Q: What surface does the binder cover on the target, the putative ABC transporter ATP-binding protein YbhF from Alphaproteobacteria?

A: It covers a patch of helices, strands and loops, where aromatic and leucine side chains lie among polar and charged ones. All structures and binding effects here are predicted by computation, not measured in a laboratory.

Q: The target sequence is: MGLGGGYSFAERIDVTGLTVQKLGFSYGTKRALNGVSFDIARGDFCALLGPNGAGKSTLFGLLTRLFTSSEGSITVAGHDLSREPRAALAKIGVVFQQTTLDLDLTVRRNLFYFAALHGISGRDAAVRIDAALEKLDMLERADEVTRNLNGGHRRRTEIARSLIHAPEVLLLDEPTVGLDAAARRAITEHVHSLSQSENLTVLWATHLTDEIYPDDRLVILHRGQILADGITSDIAQDRPVADVFLDMTGTKS

The starting design, a 93-residue minibinder, is: NKKYLKKLIKKRMKKIVKLVRKAYKESGGLEKKIAKKIEKAARKGKPKRVIKLALKFIRKVPRSPSLKSGLVVNTYMLYDEVRALDPDYDEPN

Backbone model:
Amino acid sequence: MGLGGGYSFAERIDVTGLTVQKLGFSYGTKRALNGVSFDIARGDFCALLGPNGAGKSTLFGLLTRLFTSSEGSITVAGHDLSREPRAALAKIGVVFQQTTLDLDLTVRRNLFYFAALHGISGRDAAVRIDAALEKLDMLERADEVTRNLNGGHRRRTEIARSLIHAPEVLLLDEPTVGLDAAARRAITEHVHSLSQSENLTVLWATHLTDEIYPDDRLVILHRGQILADGITSDIAQDRPVADVFLDMTGTKS
Amino acid sequence: NKKYLKKLIKKRMKKIVKLVRKAYKESGGLEKKIAKKIEKAARKGKPKRVIKLALKFIRKVPRSPSLKSGLVVNTYMLYDEVRALDPDYDEPN
């Protein structure tokens, strides 16, 4: 056999954590998403950058199956969202821009309620809760009433909560809006680190360009369409991301 | 678990009713009929109907992004909680 060369080693298999193909959606006659396609490899951090009104909230509604569409497809951790919705949704953690915690409960109690939604109770819930809070540097505050936390600590609690059922894909919708600069930076750094350490596939929706790192995958959404998709440094080519974003959308960051 | 989950659903429906009332007041009374139907469905303990009506209300009532976001988020939370009780409930309509 001359290889010899007739043989090749197995090519690296590109396994995706999230795939969106030709996704469309309308509110009546108003087109909100028009043929949106992108994917995120398992364990990658993807920034979804777009101005308000670009379609980010509509996309999140579709990814969480709150909205449904006959146009296109969504695959989460190998599960088609329309054919295997329970399996797909079990792999998703979601953090919304607005707080979803019960402010009258302790941090720990909020997380116990969430664990129960996923059929996790007793000692198993307690172990998972402590582990999730530890990952977000919130374990020492577990018995504090949530109302007494600042915004950054409330957000960390929500992120910890989203990890209890061990998702493979984490969806964050404008997660730092309303936080001070120090809290924004700390949470941004922490989630980037979690993506790597937990092999967690992340979709980070934002309009704030300073949250996007040069080696992040960057997807730019405007008026329901993808304008750019690639590694941030490749798209920006030594320019600030904010300037590139403005040039593409006419929108200041 | 089932008894506990029903308590969460009831609490969530009350939150949705409060947000609908706020949106209705801020809109000058727009979509009065849907708002009243949401409140009735919540009182009758019908969370799937609350979800369906809330999504219809969200699509029709113009309002600030923060209020719309709050309604969307709490409707999603209710949808997620109801799915925990009913494995066949995949679409809110």

Each trial mutates the best design so far, called the template. Does V72->L + E91->D impair binding?

A: No, predicted binding improves, and both mutations enter the template. On binder helix 4, V72 only grazes target L66, whereas L72 rests against L66 and F67. In the binder's tail loop, E91 forms a salt bridge with target R65, while the shorter D91 just brushes R65 and T68. The added hydrophobic contact may explain the gain, but neither mutation is tested alone.

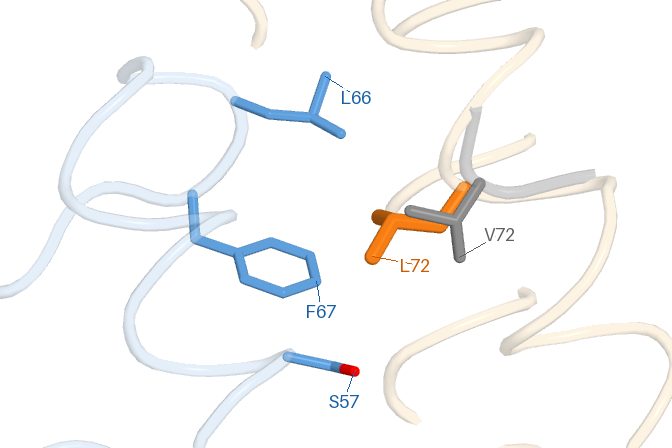
V72->L beside target S57, L66 and F67, with the old side chain gray, the new one orange and target residues blue. Here and below, any dashes link polar atoms that lie close in one sampled model; the description keeps to bonds found in a majority of the models.

Q: Will the target be bound less tightly after D80->L?

A: No, far more tightly in the prediction, so this becomes the template. D80, on binder helix 4, hardly reaches target L117, while L80 packs against target F114. Leucine probably suits this nonpolar patch because burying a carboxylate there is costly. Other contacts shift too, including a new hydrogen bond from binder K68 to target Y27.

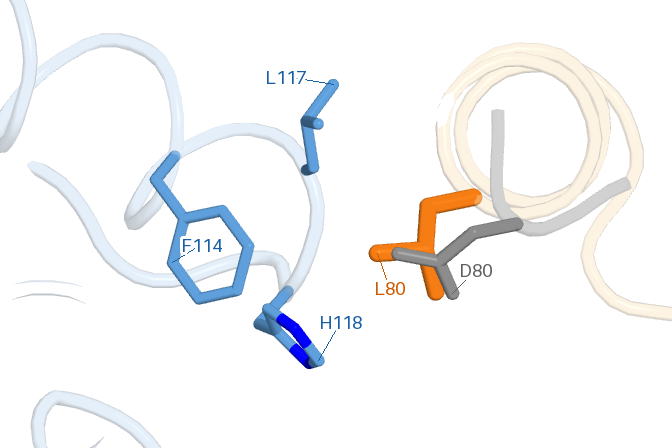
D80->L beside target F114, L117 and H118.

Q: Is R83->L an improvement or a regression over the template?

A: A predicted regression, so the template stays. R83 on binder helix 4 lies against target R86, and leucine keeps that contact without the like charge. However, binder I58, K68 and L72 lose contacts with target F67, Y27 and L66, respectively, which may outweigh any relief from repulsion.

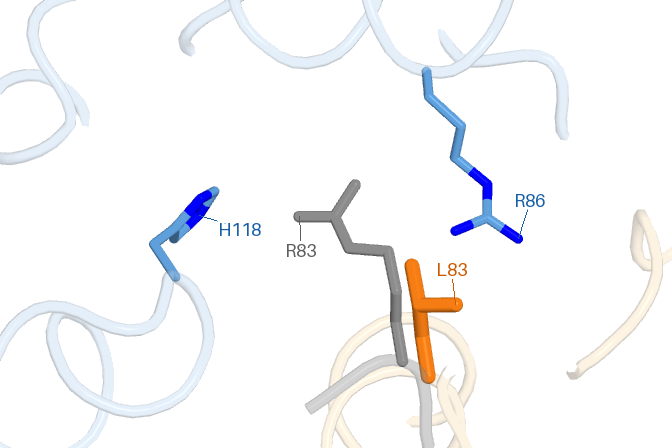
R83->L beside target R86 and H118.

Q: Does M77->V + N93->Y impair binding?

A: Yes, predicted binding is impaired, and the pair is dropped. On binder helix 4, M77 reaches target T100 and F114, but the shorter valine reaches only T100. At the binder's tip, N93 hydrogen-bonds to the backbone of target R65 and L66; tyrosine adds packing against L66 but loses the R65 bond. Either mutation could be responsible.

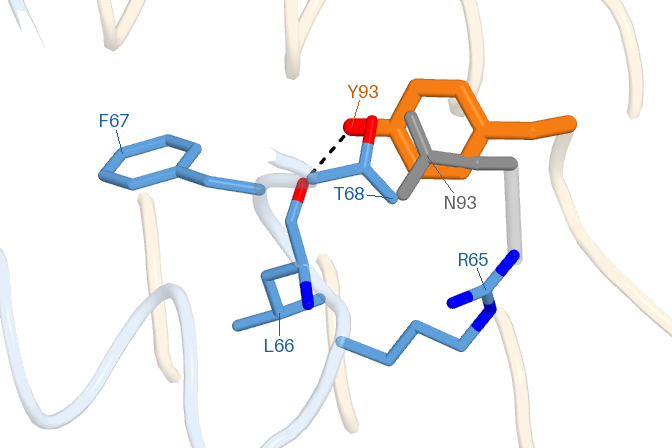
N93->Y beside target R65, L66, F67 and T68.

Q: Will the target be held less tightly after Y76->L?

A: Yes, far less tightly, as modelled, so Y76 stays. From binder helix 4, its ring spans target T64, L66, V94 and F96, while leucine meets only L66. This largely hydrophobic site seems to need a broad, flat side chain.

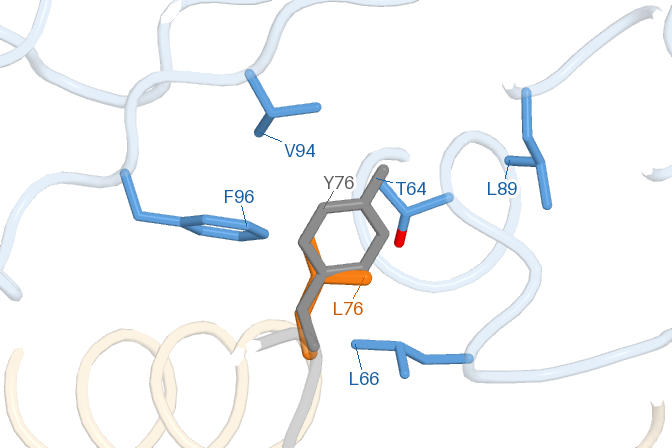
Y76->L beside target T64, L66, L89, V94 and F96.

Q: In terms of binding, is R59->L an improvement or a regression?

A: Neither; it is predicted to perform on par, and the template stands. On binder helix 3, both side chains lie against target F25, Y27 and F67. This suggests that arginine serves these rings as a packing surface, with its charge dispensable.

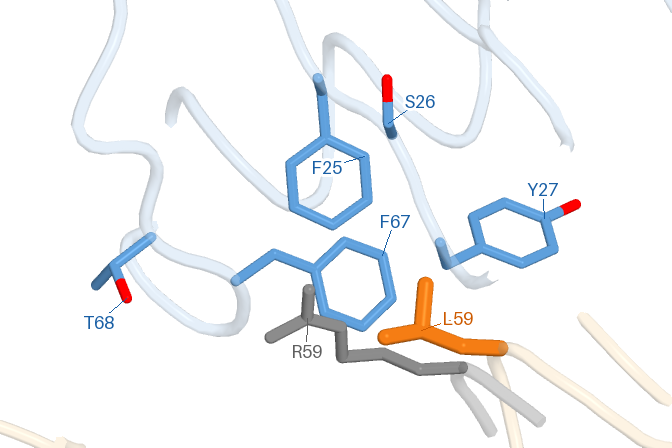
R59->L beside target F25, S26, Y27, F67 and T68.

Q: Does Y89->D impair binding?

A: Yes, computed binding is weaker, so Y89 remains. This binder loop residue only skims target R86, and aspartate makes no lasting contact, so direct contacts explain little. Binder K68, L72 and Y79 each lose a contact, which points to an indirect effect.

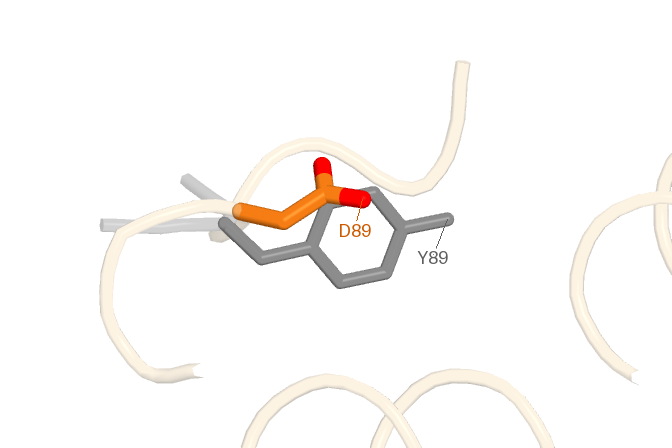
Y89->D, with no target residue near enough to be drawn.

Q: Will the target be bound less tightly after Y76->L + P92->L?

A: Yes, much less tightly by prediction, and neither is kept. Binder L76 again retains target L66 but loses T64, V94 and F96. In the binder's tail, L92 touches target R65 and L66 just as proline does. Since Y76->L alone causes a large drop, it could account for this one.

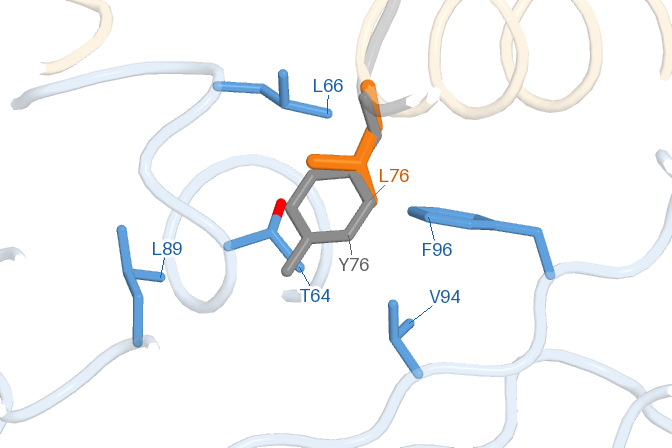
Y76->L, from the paired mutations, beside target T64, L66, L89, V94 and F96.

Q: Is L55->F an improvement or a regression?

A: A large predicted regression, so L55 stays. On binder helix 3, leucine contacts target L66, and phenylalanine adds F67 with nothing lost elsewhere. The contacts do not explain the result, though the rigid ring may be too bulky here.

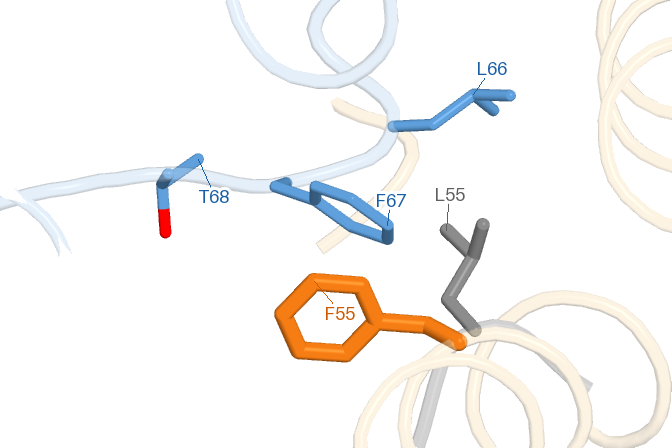
L55->F beside target L66, F67 and T68.

Q: Does E81->I impair binding to the target?

A: Yes, modelled binding suffers, and the template is unchanged. E81 on binder helix 4 lies against target Y113 and L117 and hydrogen-bonds to Y113. Isoleucine keeps only L117. Glutamate probably fits because it offers both a short nonpolar stem and a hydrogen-bond acceptor.

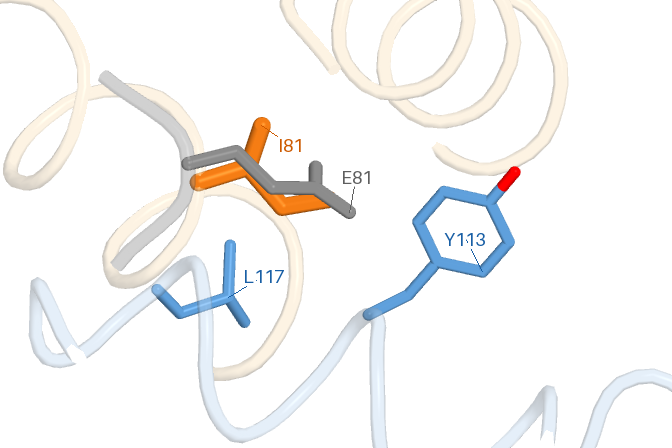
E81->I beside target Y113 and L117.

Q: Will the target be held less tightly after D91->W?

A: Yes, less tightly in the prediction, so D91 stays. In the current template, this tail residue forms a salt bridge with target R65 and touches P85. Tryptophan gives up both for a hydrogen bond to the R65 backbone and contact with target L66, while binder L80 loses target F114. The new contacts apparently do not compensate.

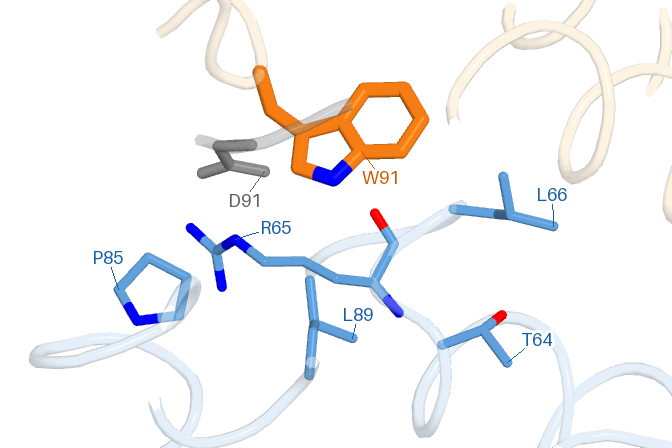
D91->W beside target T64, R65, L66, P85 and L89.

Q: Is V73->G an improvement or a regression over the template?

A: A predicted improvement, and it joins the template. V73 on binder helix 4 sits against target F96, Q98 and T100, while glycine only grazes F96 and T100. Elsewhere, binder K11 gains a salt bridge to target D104, binder R12 hydrogen-bonds to the target T100 backbone, and binder S66 meets target Q98. Glycine usually destabilizes helices, but removing the side chain may let its neighbors settle closer to this target loop.

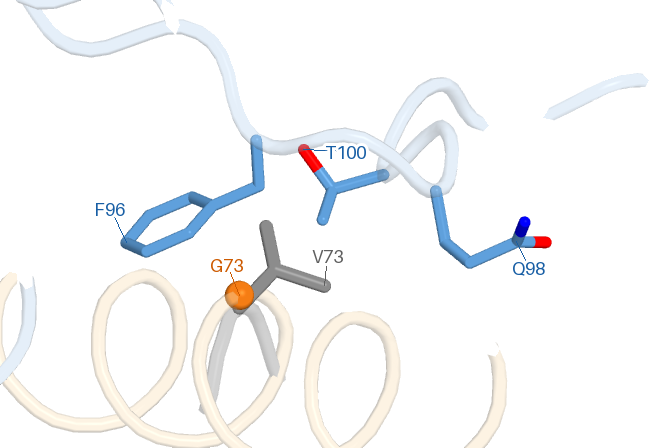
V73->G beside target F96, Q98 and T100.

Q: Does L5->I impair binding?

A: No; predicted binding is left intact, and the template keeps L5. On binder helix 1, leucine touches target Y113, whereas isoleucine touches L117 and binder Y4 picks up Y113. It looks like an even exchange of hydrophobic contacts.

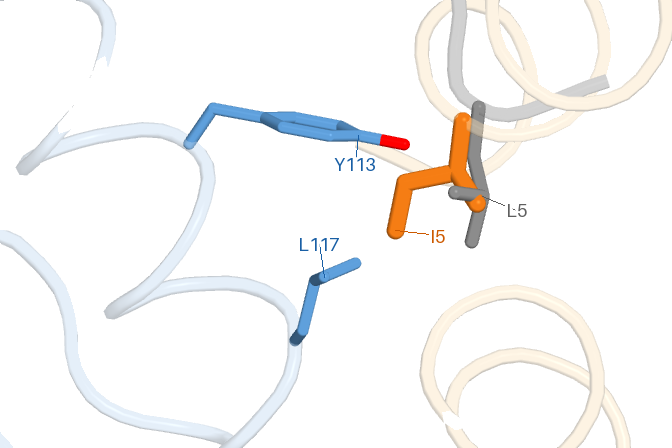
L5->I beside target Y113 and L117.

Q: Will the target be bound less tightly after K11->D?

A: No, about as tightly, as computed, and K11 stays. This lysine on binder helix 1 forms salt bridges with target D102 and D104, while aspartate has no stable contact. The contacts do not explain the tolerance, although salt bridges exposed to water often contribute little.

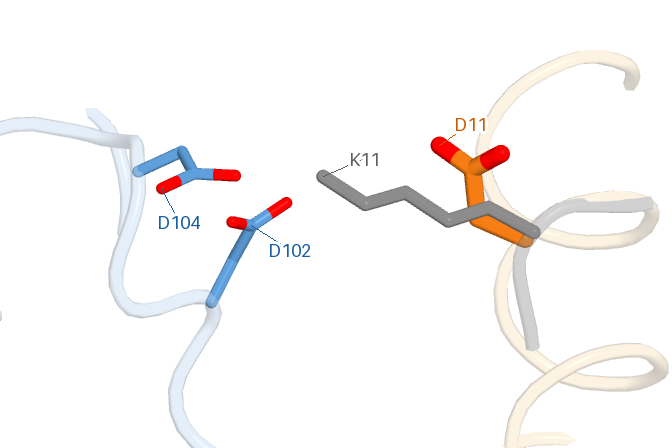
K11->D beside target D102 and D104.

Q: In terms of binding, is Y76->F an improvement or a regression?

A: Neither; the prediction puts it level with the template, which stands. From binder helix 4, phenylalanine covers target T64, L66, V94 and F96 just as tyrosine does. Together with the leucine result, this suggests that the ring matters and the hydroxyl is optional.

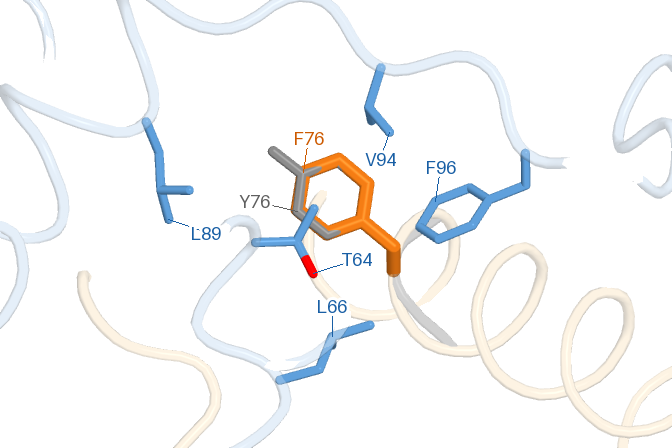
Y76->F beside target T64, L66, L89, V94 and F96.

Q: Does S69->V impair binding?

A: Yes, binding is expected to weaken, so S69 remains. On binder helix 4, serine nestles against target Q97 and Q98 and hydrogen-bonds to their backbone. Valine keeps only the packing against Q97. A small hydroxyl-bearing side chain probably suits this loop better than a branched nonpolar one.

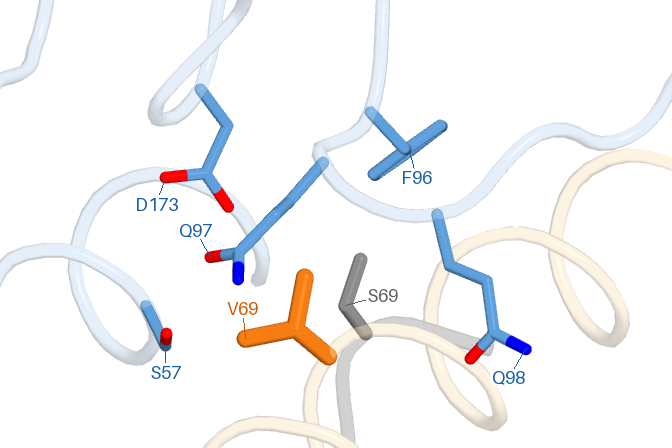
S69->V beside target S57, F96, Q97, Q98 and D173.

Q: Will the target be held less tightly after I58->V?

A: No, about equally tightly by prediction, and the template keeps I58. On binder helix 3, either side chain touches target F67, so isoleucine's extra carbon appears unnecessary.

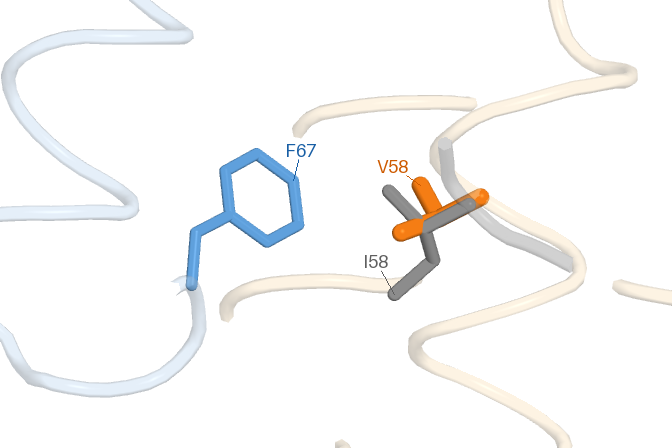
I58->V beside target F67.

Q: Which design ranks best overall?

A: The one carrying V72->L + V73->G + D80->L + E91->D. It is predicted to bind far better than the start, and its interface is modelled with confidence. Its sequence is: NKKYLKKLIKKRMKKIVKLVRKAYKESGGLEKKIAKKIEKAARKGKPKRVIKLALKFIRKVPRSPSLKSGLLGNTYMLYLEVRALDPDYDDPN

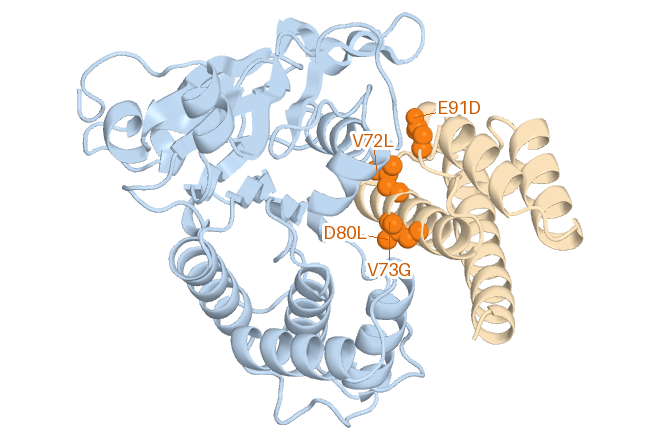
The final complex, with the target pale blue, the binder pale orange and side chains that differ from the start as orange spheres.

Q: What does this target want from a binder?

A: The predictions favor a hydrophobic face on binder helix 4. That means an aromatic ring at 76 against target T64, L66, V94 and F96, and leucine rather than aspartate at 80 against target F114. Binder L72 and M77 belong to this face too, though their evidence comes from paired mutations. Beside the target loop from F96 to T100, small binder residues fare better, with serine at 69 and glycine at 73 each outranking valine.

Around that core, the predictions favor binder E81 for its hydrogen bond to target Y113, and aspartate over tryptophan at binder position 91, near target R65. Binder positions 5, 11, 58 and 59 tolerate the substitutions tried. The mutations most to avoid are Y76->L and L55->F. R83->L and Y89->D also lower predicted binding, even though one removes an apparent repulsion and the other replaces a residue that scarcely meets the target.